Engineer: This site on an SCP-2 sterol transfer family protein from unclassified bacteria mixes greasy helix side chains with a charged strand and a loop. How does a nanobody satisfy both kinds of surface?

The target is: MAVTCAEIFARMPEQFDAEVAGDWDAKVAYKIEGEGGGNWAMTVSNGSCSVAQGEVDDATATIITDCETWVGIAEGSVEPTTAFMTGKIRIEGNMADVMKAQKVIKRADA

The starting nanobody is: QVQLVESGGGLVQAGGSLRLSCAASRRISEEEFMAWFRQAPGKEREFVAKIFIALDATTYGDSVKGRFTISRDKGKNTVYLQMDSLKPEDTAVYYCAARTFRRSSDDPDDYDYWGQGTQVTVSS

Analyst: Every structure and outcome here is computed, with nothing measured in a lab. Numbering is sequential along each chain. Initially, binder F33 and F52 lie against target F84 and M85, and F52 also reaches M95. Binder K50 and S104 hydrogen-bond to the backbone of target M85, while R102 bonds to that of target G93.

Engineer: Assess whether R102Q, in the binder's CDR3, damages binding.

Analyst: It doesn't; predicted binding improves, and this mutant becomes the parent sequence. Glutamine keeps the contact with target I91 and the bond to G93, giving up only M95. A neutral amide may suit a backbone partner better than a charge that is costly to strip of water.

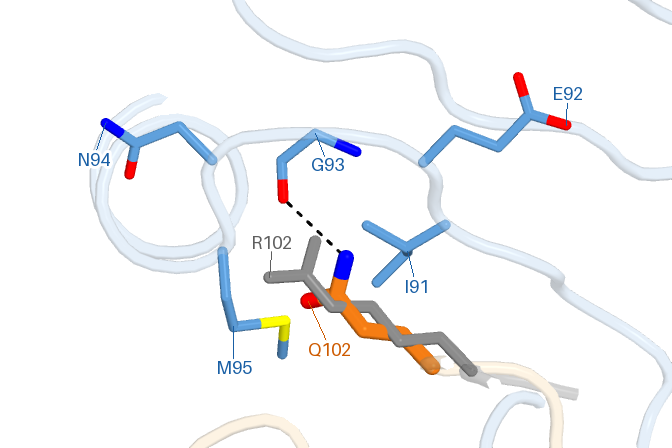
R102Q near target I91, E92, G93, N94 and M95, with the old side chain gray, the new one orange and target residues blue. Throughout, dashed lines are the polar contacts of just the one model drawn; a bond that most other predictions lack is treated as absent in the text.

Engineer: How does L55T in CDR2 look for binding?

Analyst: Poor; predicted binding deteriorates, so leucine stays. It rests against target M99, which the shorter, more polar threonine only grazes. That helix methionine probably needs a nonpolar partner with enough reach.

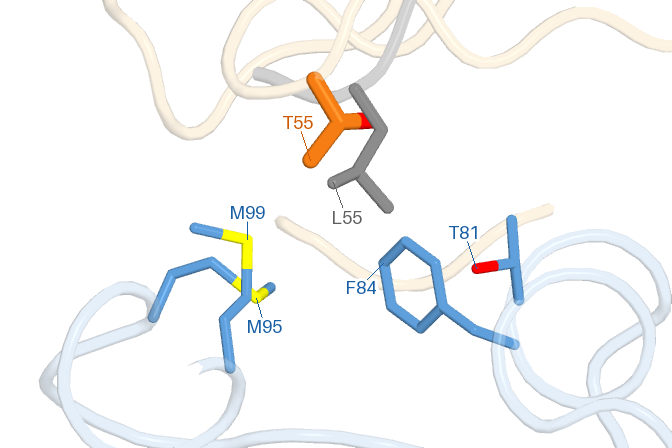
L55T with target T81, F84, M95 and M99.

Engineer: Does the mutant with A54M and F101Y hold the target more tightly?

Analyst: Seemingly yes, by prediction, and both edits enter the parent sequence. Neither old residue has a steady contact. Now M54 in CDR2 reaches target M95, and Y101 in CDR3 brushes E92. Added nonpolar contact is a plausible gain, but the edits share the credit.

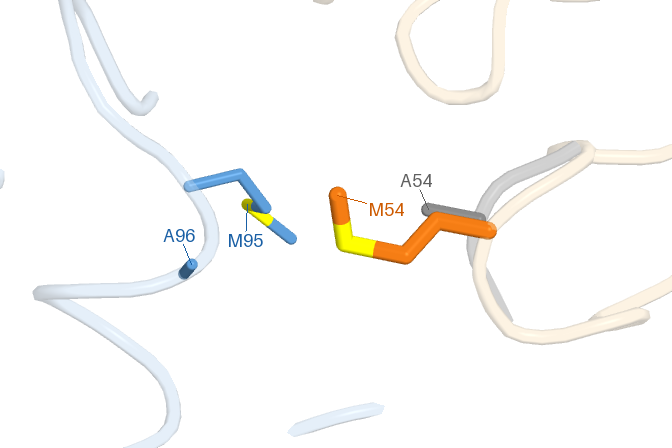
A54M beside target M95 and A96.

Engineer: Do E31M and F33M, both in CDR1, impair binding?

Analyst: Yes, predicted binding is severely impaired, and both are dropped. In the parent sequence, E31 skims target G93 and M95, while F33 covers F84 and M85. The mutant has no reliable placement to inspect. Losing the ring is the likelier cause, though unproven.

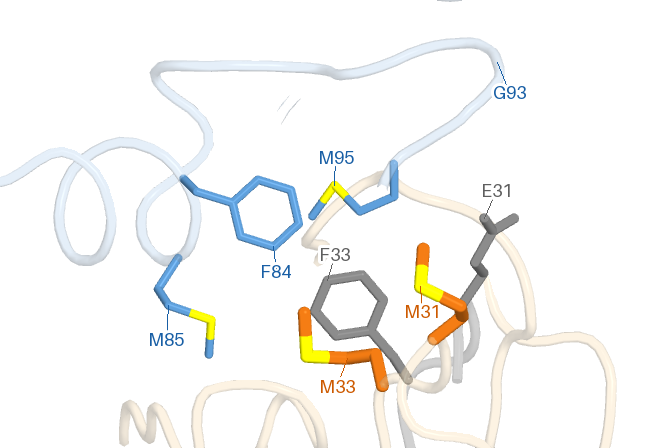
F33M and E31M with target F84, M85, G93 and M95.

Engineer: Is binding preserved, improved, or reduced following F33M with S104T?

Analyst: Reduced, in the prediction, so neither is kept. M33 retains target M85 but loses F84. T104 in CDR3 keeps serine's hold on M85 and adds F84, while binder Q102 loses a bond that the parent sequence makes to target I91's backbone. Flexible methionine may be a poor substitute for a flat ring, although threonine could contribute.

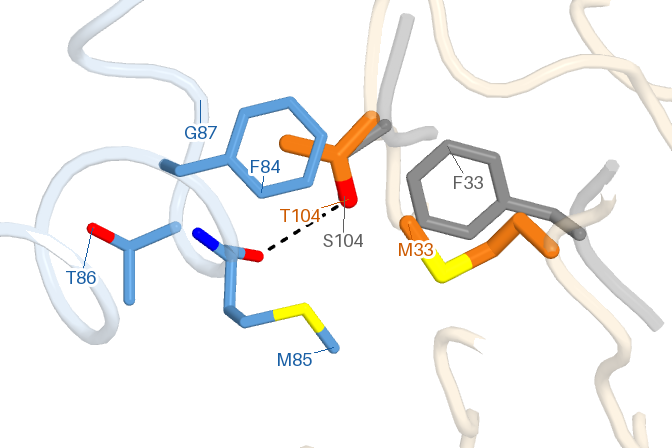
S104T and F33M with target F84, M85, T86 and G87.

Engineer: Assess whether L55Y with Q102L damages binding.

Analyst: It does; predicted binding suffers badly, and the parent sequence stands. No dependable complex emerges. Leucine's side chain cannot hydrogen-bond as Q102 does with the backbone of target I91 and G93, and tyrosine may be too bulky where L55 meets M99. Either could be responsible.

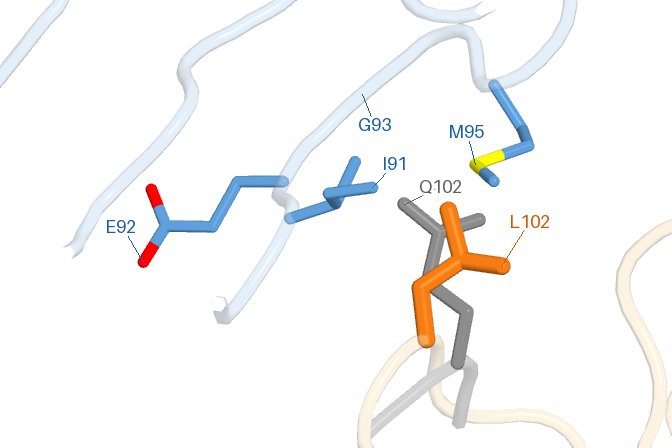
Q102L with target I91, E92, G93 and M95.

Engineer: How does the combination of F33Y, Y101F and Q102N look?

Analyst: Very poor; predicted binding deteriorates sharply, and all are discarded. The edits add a hydroxyl by target F84 and M85, remove one near E92, and shorten the amide that reaches I91 and G93. With the docking uncertain, these effects can't be separated.

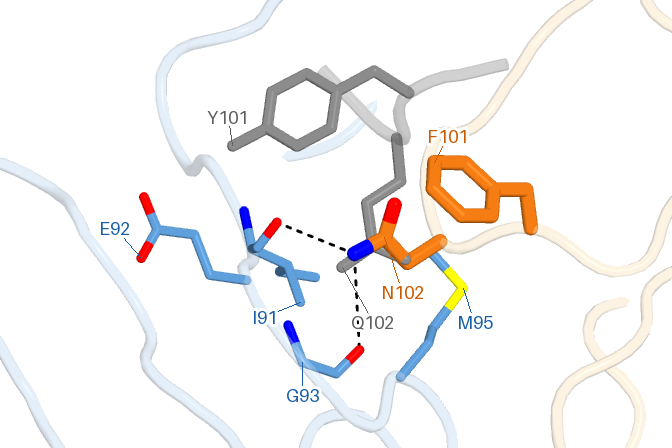
Q102N and Y101F with target I91, E92, G93 and M95.

Engineer: Does the mutant with E32L and S104G grip more tightly?

Analyst: The prediction says yes, and it becomes the parent sequence. Position 32 in CDR1 has no steady contact either way. G104 gives up serine's bond and contact with target M85 and merely brushes R90. Binder T59 also slips away from M85, and Q102 from I91. But Y101 now settles against target F84 and I91 and bonds to the G93 backbone. Glycine may let CDR3 reseat, though E32L could matter too.

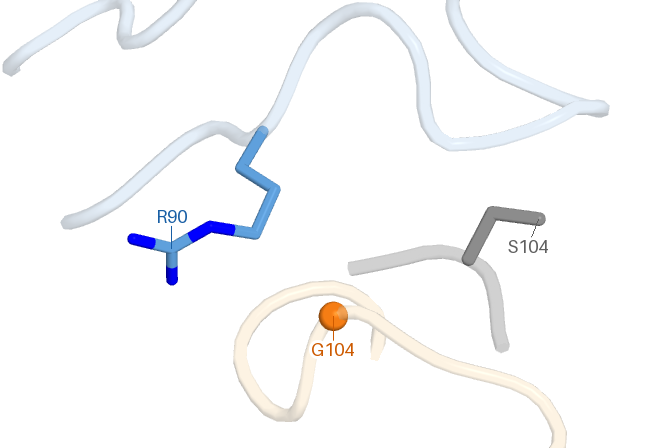
S104G near target R90, with the old binder laid onto the new pose.

Engineer: Do F52S and T59I in CDR2 impair binding?

Analyst: Yes, heavily; the prediction finds no convincing fit, and neither is retained. F52 spans target F84, M85 and M95, whereas T59 hardly reaches M85. Trading that central ring for a small polar serine probably leaves a hole, but isoleucine's part is unknown.

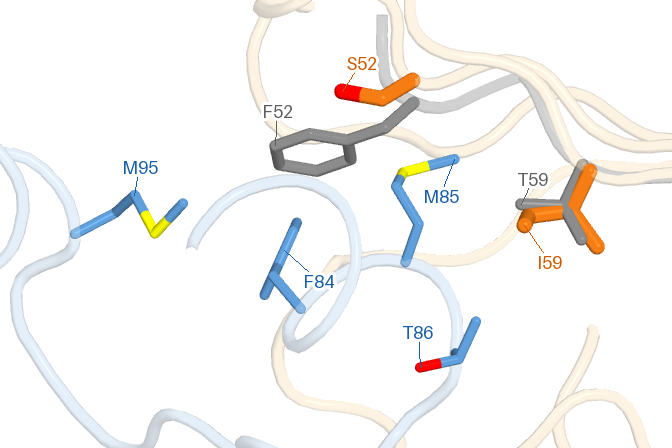
F52S and T59I with target F84, M85, T86 and M95.

Engineer: Is binding preserved, improved, or reduced following F33I with Y101R?

Analyst: Greatly reduced, as modelled, so the parent sequence stays. Its F33 covers target F84 and M85, and its Y101 lies against F84, I91 and M95 while bonding to the G93 and M95 backbone. The mutant has no trustworthy pose, plausibly because it removes both rings from this greasy patch.

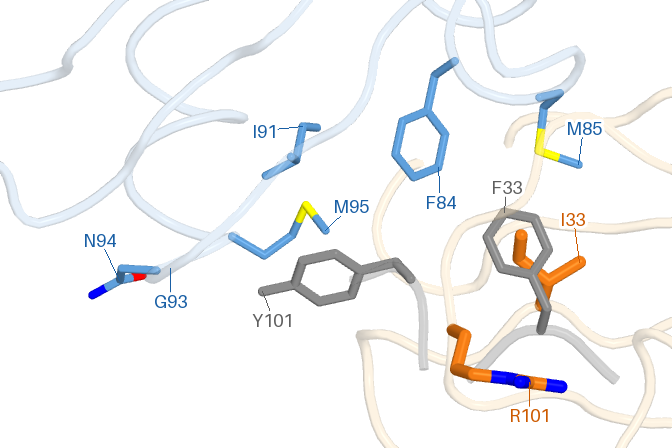
Y101R and F33I with target F84, M85, I91, G93, N94 and M95.

Engineer: Assess whether T59L alone damages binding.

Analyst: It doesn't; predicted binding improves, and L59 joins the parent sequence. Where threonine just grazes target M85, leucine presses against both M85 and T86. Its longer nonpolar side chain seems to extend coverage of the helix.

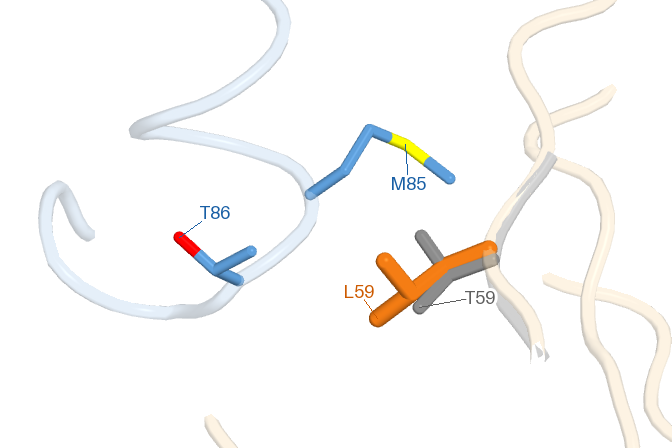
T59L beside target M85 and T86.

Engineer: How do L59N and G104Q look together?

Analyst: Poor; computed binding weakens, and both are set aside. N59 keeps target M85 but loses T86. Q104 reaches M85, T86 and G87, and binder Q102 gains M95 contact and backbone bonds to I91 and G93. Meanwhile Y101 loses target F84, I91 and its G93 bond. The new contacts apparently don't repay what leucine and tyrosine lose.

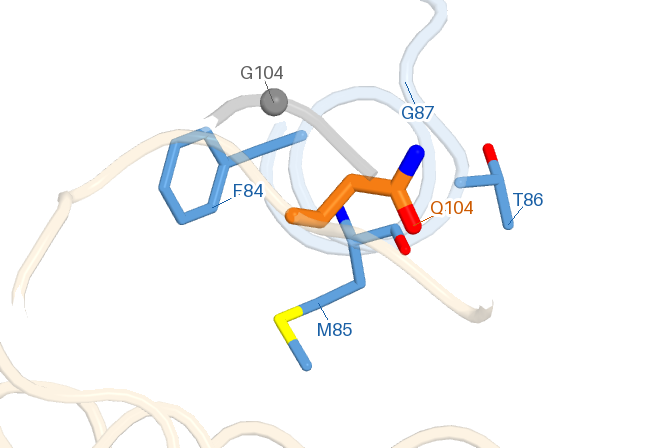
G104Q with target F84, M85, T86 and G87, the old binder laid onto the new pose.

Engineer: Does the mutant with M54F and Y101R hold on more tightly?

Analyst: Seemingly not; its predicted grip loosens greatly, and it is dropped. F54 keeps methionine's contact with target M95 and adds A96. R101, however, has no steady contact, forfeiting tyrosine's nonpolar fit and backbone bonds. That points toward arginine without clearing F54.

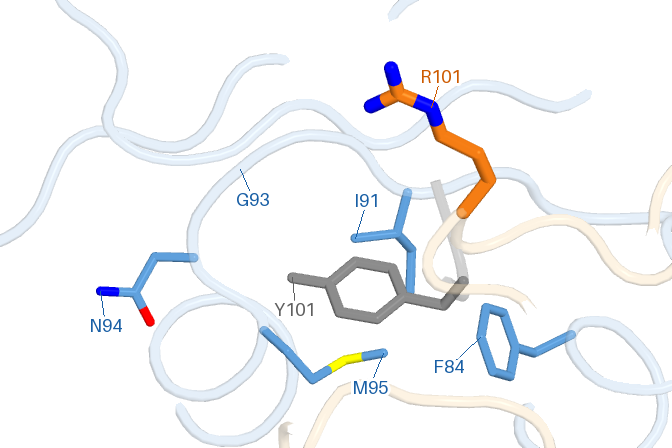
Y101R with target F84, I91, G93, N94 and M95.

Engineer: Does Y101W impair binding?

Analyst: Yes, predicted binding is impaired, so tyrosine stays. Tryptophan still meets target I91 and M95, but loses F84 and the backbone bonds to G93 and M95. An aromatic ring alone seems insufficient; tyrosine's shape and hydroxyl probably both matter.

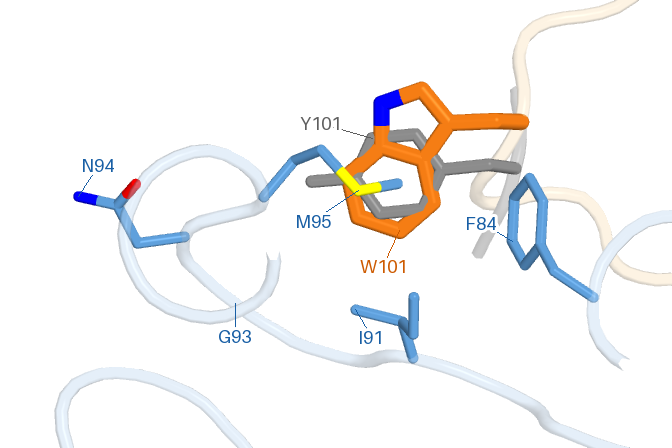
Y101W with target F84, I91, G93, N94 and M95.

Engineer: Is binding preserved, improved, or reduced following F33Y alone?

Analyst: Sharply reduced, by prediction, and phenylalanine remains. Both rings touch target F84 and M85, so the contacts don't explain it. The hydroxyl may be crowded or buried without a partner. This edit could by itself account for the earlier loss with Y101F and Q102N.

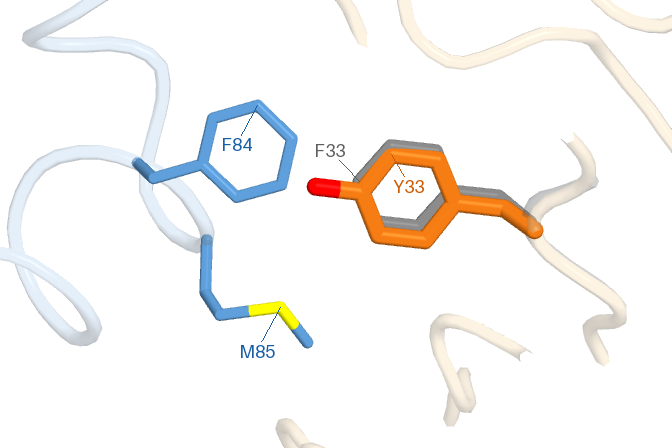
F33Y against target F84 and M85.

Engineer: Assess whether M34I, T100N and D110E together damage binding.

Analyst: They don't; predicted binding improves, and all enter the parent sequence. Position 34 in CDR1 and positions 100 and 110 in CDR3 have no steady target contact before or after. Binder Q102 gains target E92 and a bond to G93, while Y101 loses F84. The loops may be shifting indirectly, but no single edit can be credited.

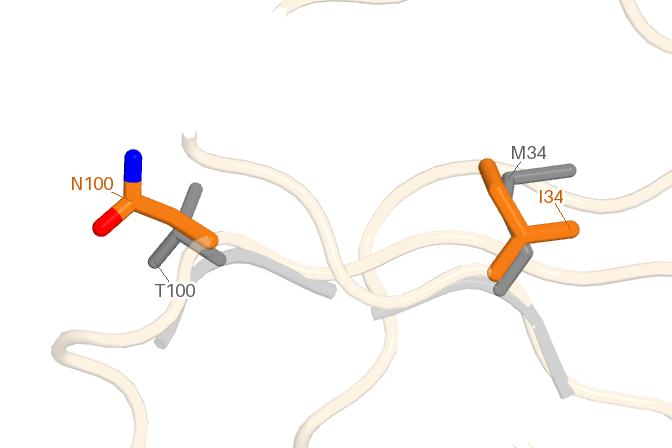
M34I and T100N, with no target residue close enough to be drawn.

Engineer: How does the mutant with F33T, T58D and Y101M look?

Analyst: Very poor; predicted binding falls steeply, and the parent sequence stands. T33 and M101 lose all steady contact, while position 58 in CDR2 only skims target M85 either way. Binder F52 loses M95, and Q102 leaves E92 and G93 for F84, which L55 also meets. Without the two rings, the interface appears to slide.

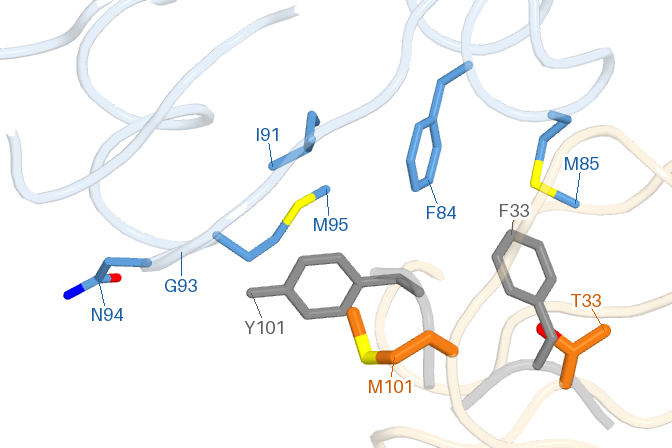
Y101M and F33T with target F84, M85, I91, G93, N94 and M95.

Engineer: Which design is best overall?

Analyst: The one carrying E32L, M34I, A54M, T59L, T100N, F101Y, R102Q, S104G and D110E. Its interface is confidently modelled, and its predicted binding is far better than the start's.

Its sequence is: QVQLVESGGGLVQAGGSLRLSCAASRRISEELFIAWFRQAPGKEREFVAKIFIMLDATLYGDSVKGRFTISRDKGKNTVYLQMDSLKPEDTAVYYCAARNYQRGSDDPDEYDYWGQGTQVTVSS

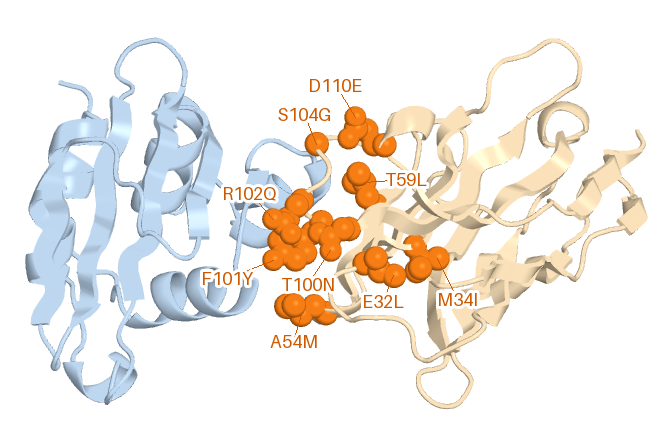
The whole final complex, target pale blue and binder pale orange, with side chains that differ from the start as orange spheres.

Engineer: What does this target want from a binder?

Analyst: The predictions favor nonpolar cover for its helices. Binder F33 and F52 sit over target F84 and M85, M54 meets M95 and M99, L55 meets M99, and L59 covers M85 and T86, with A57 also against M85.

They also favor hydrogen bonds to the target's backbone: binder K50 to M85, Q102 to G93, and Y101 to G93 and M95, with its ring against I91 and M95. Glycine at binder position 104 may help that tyrosine settle.

On single edits, they argue against tyrosine at binder position 33, threonine at 55 and tryptophan at 101, and prefer glutamine to arginine at 102. Less certainly, since those edits come in groups, they discourage removing the rings at 33, 52 or 101, or pairing a polar residue at 59 with a larger one at 104.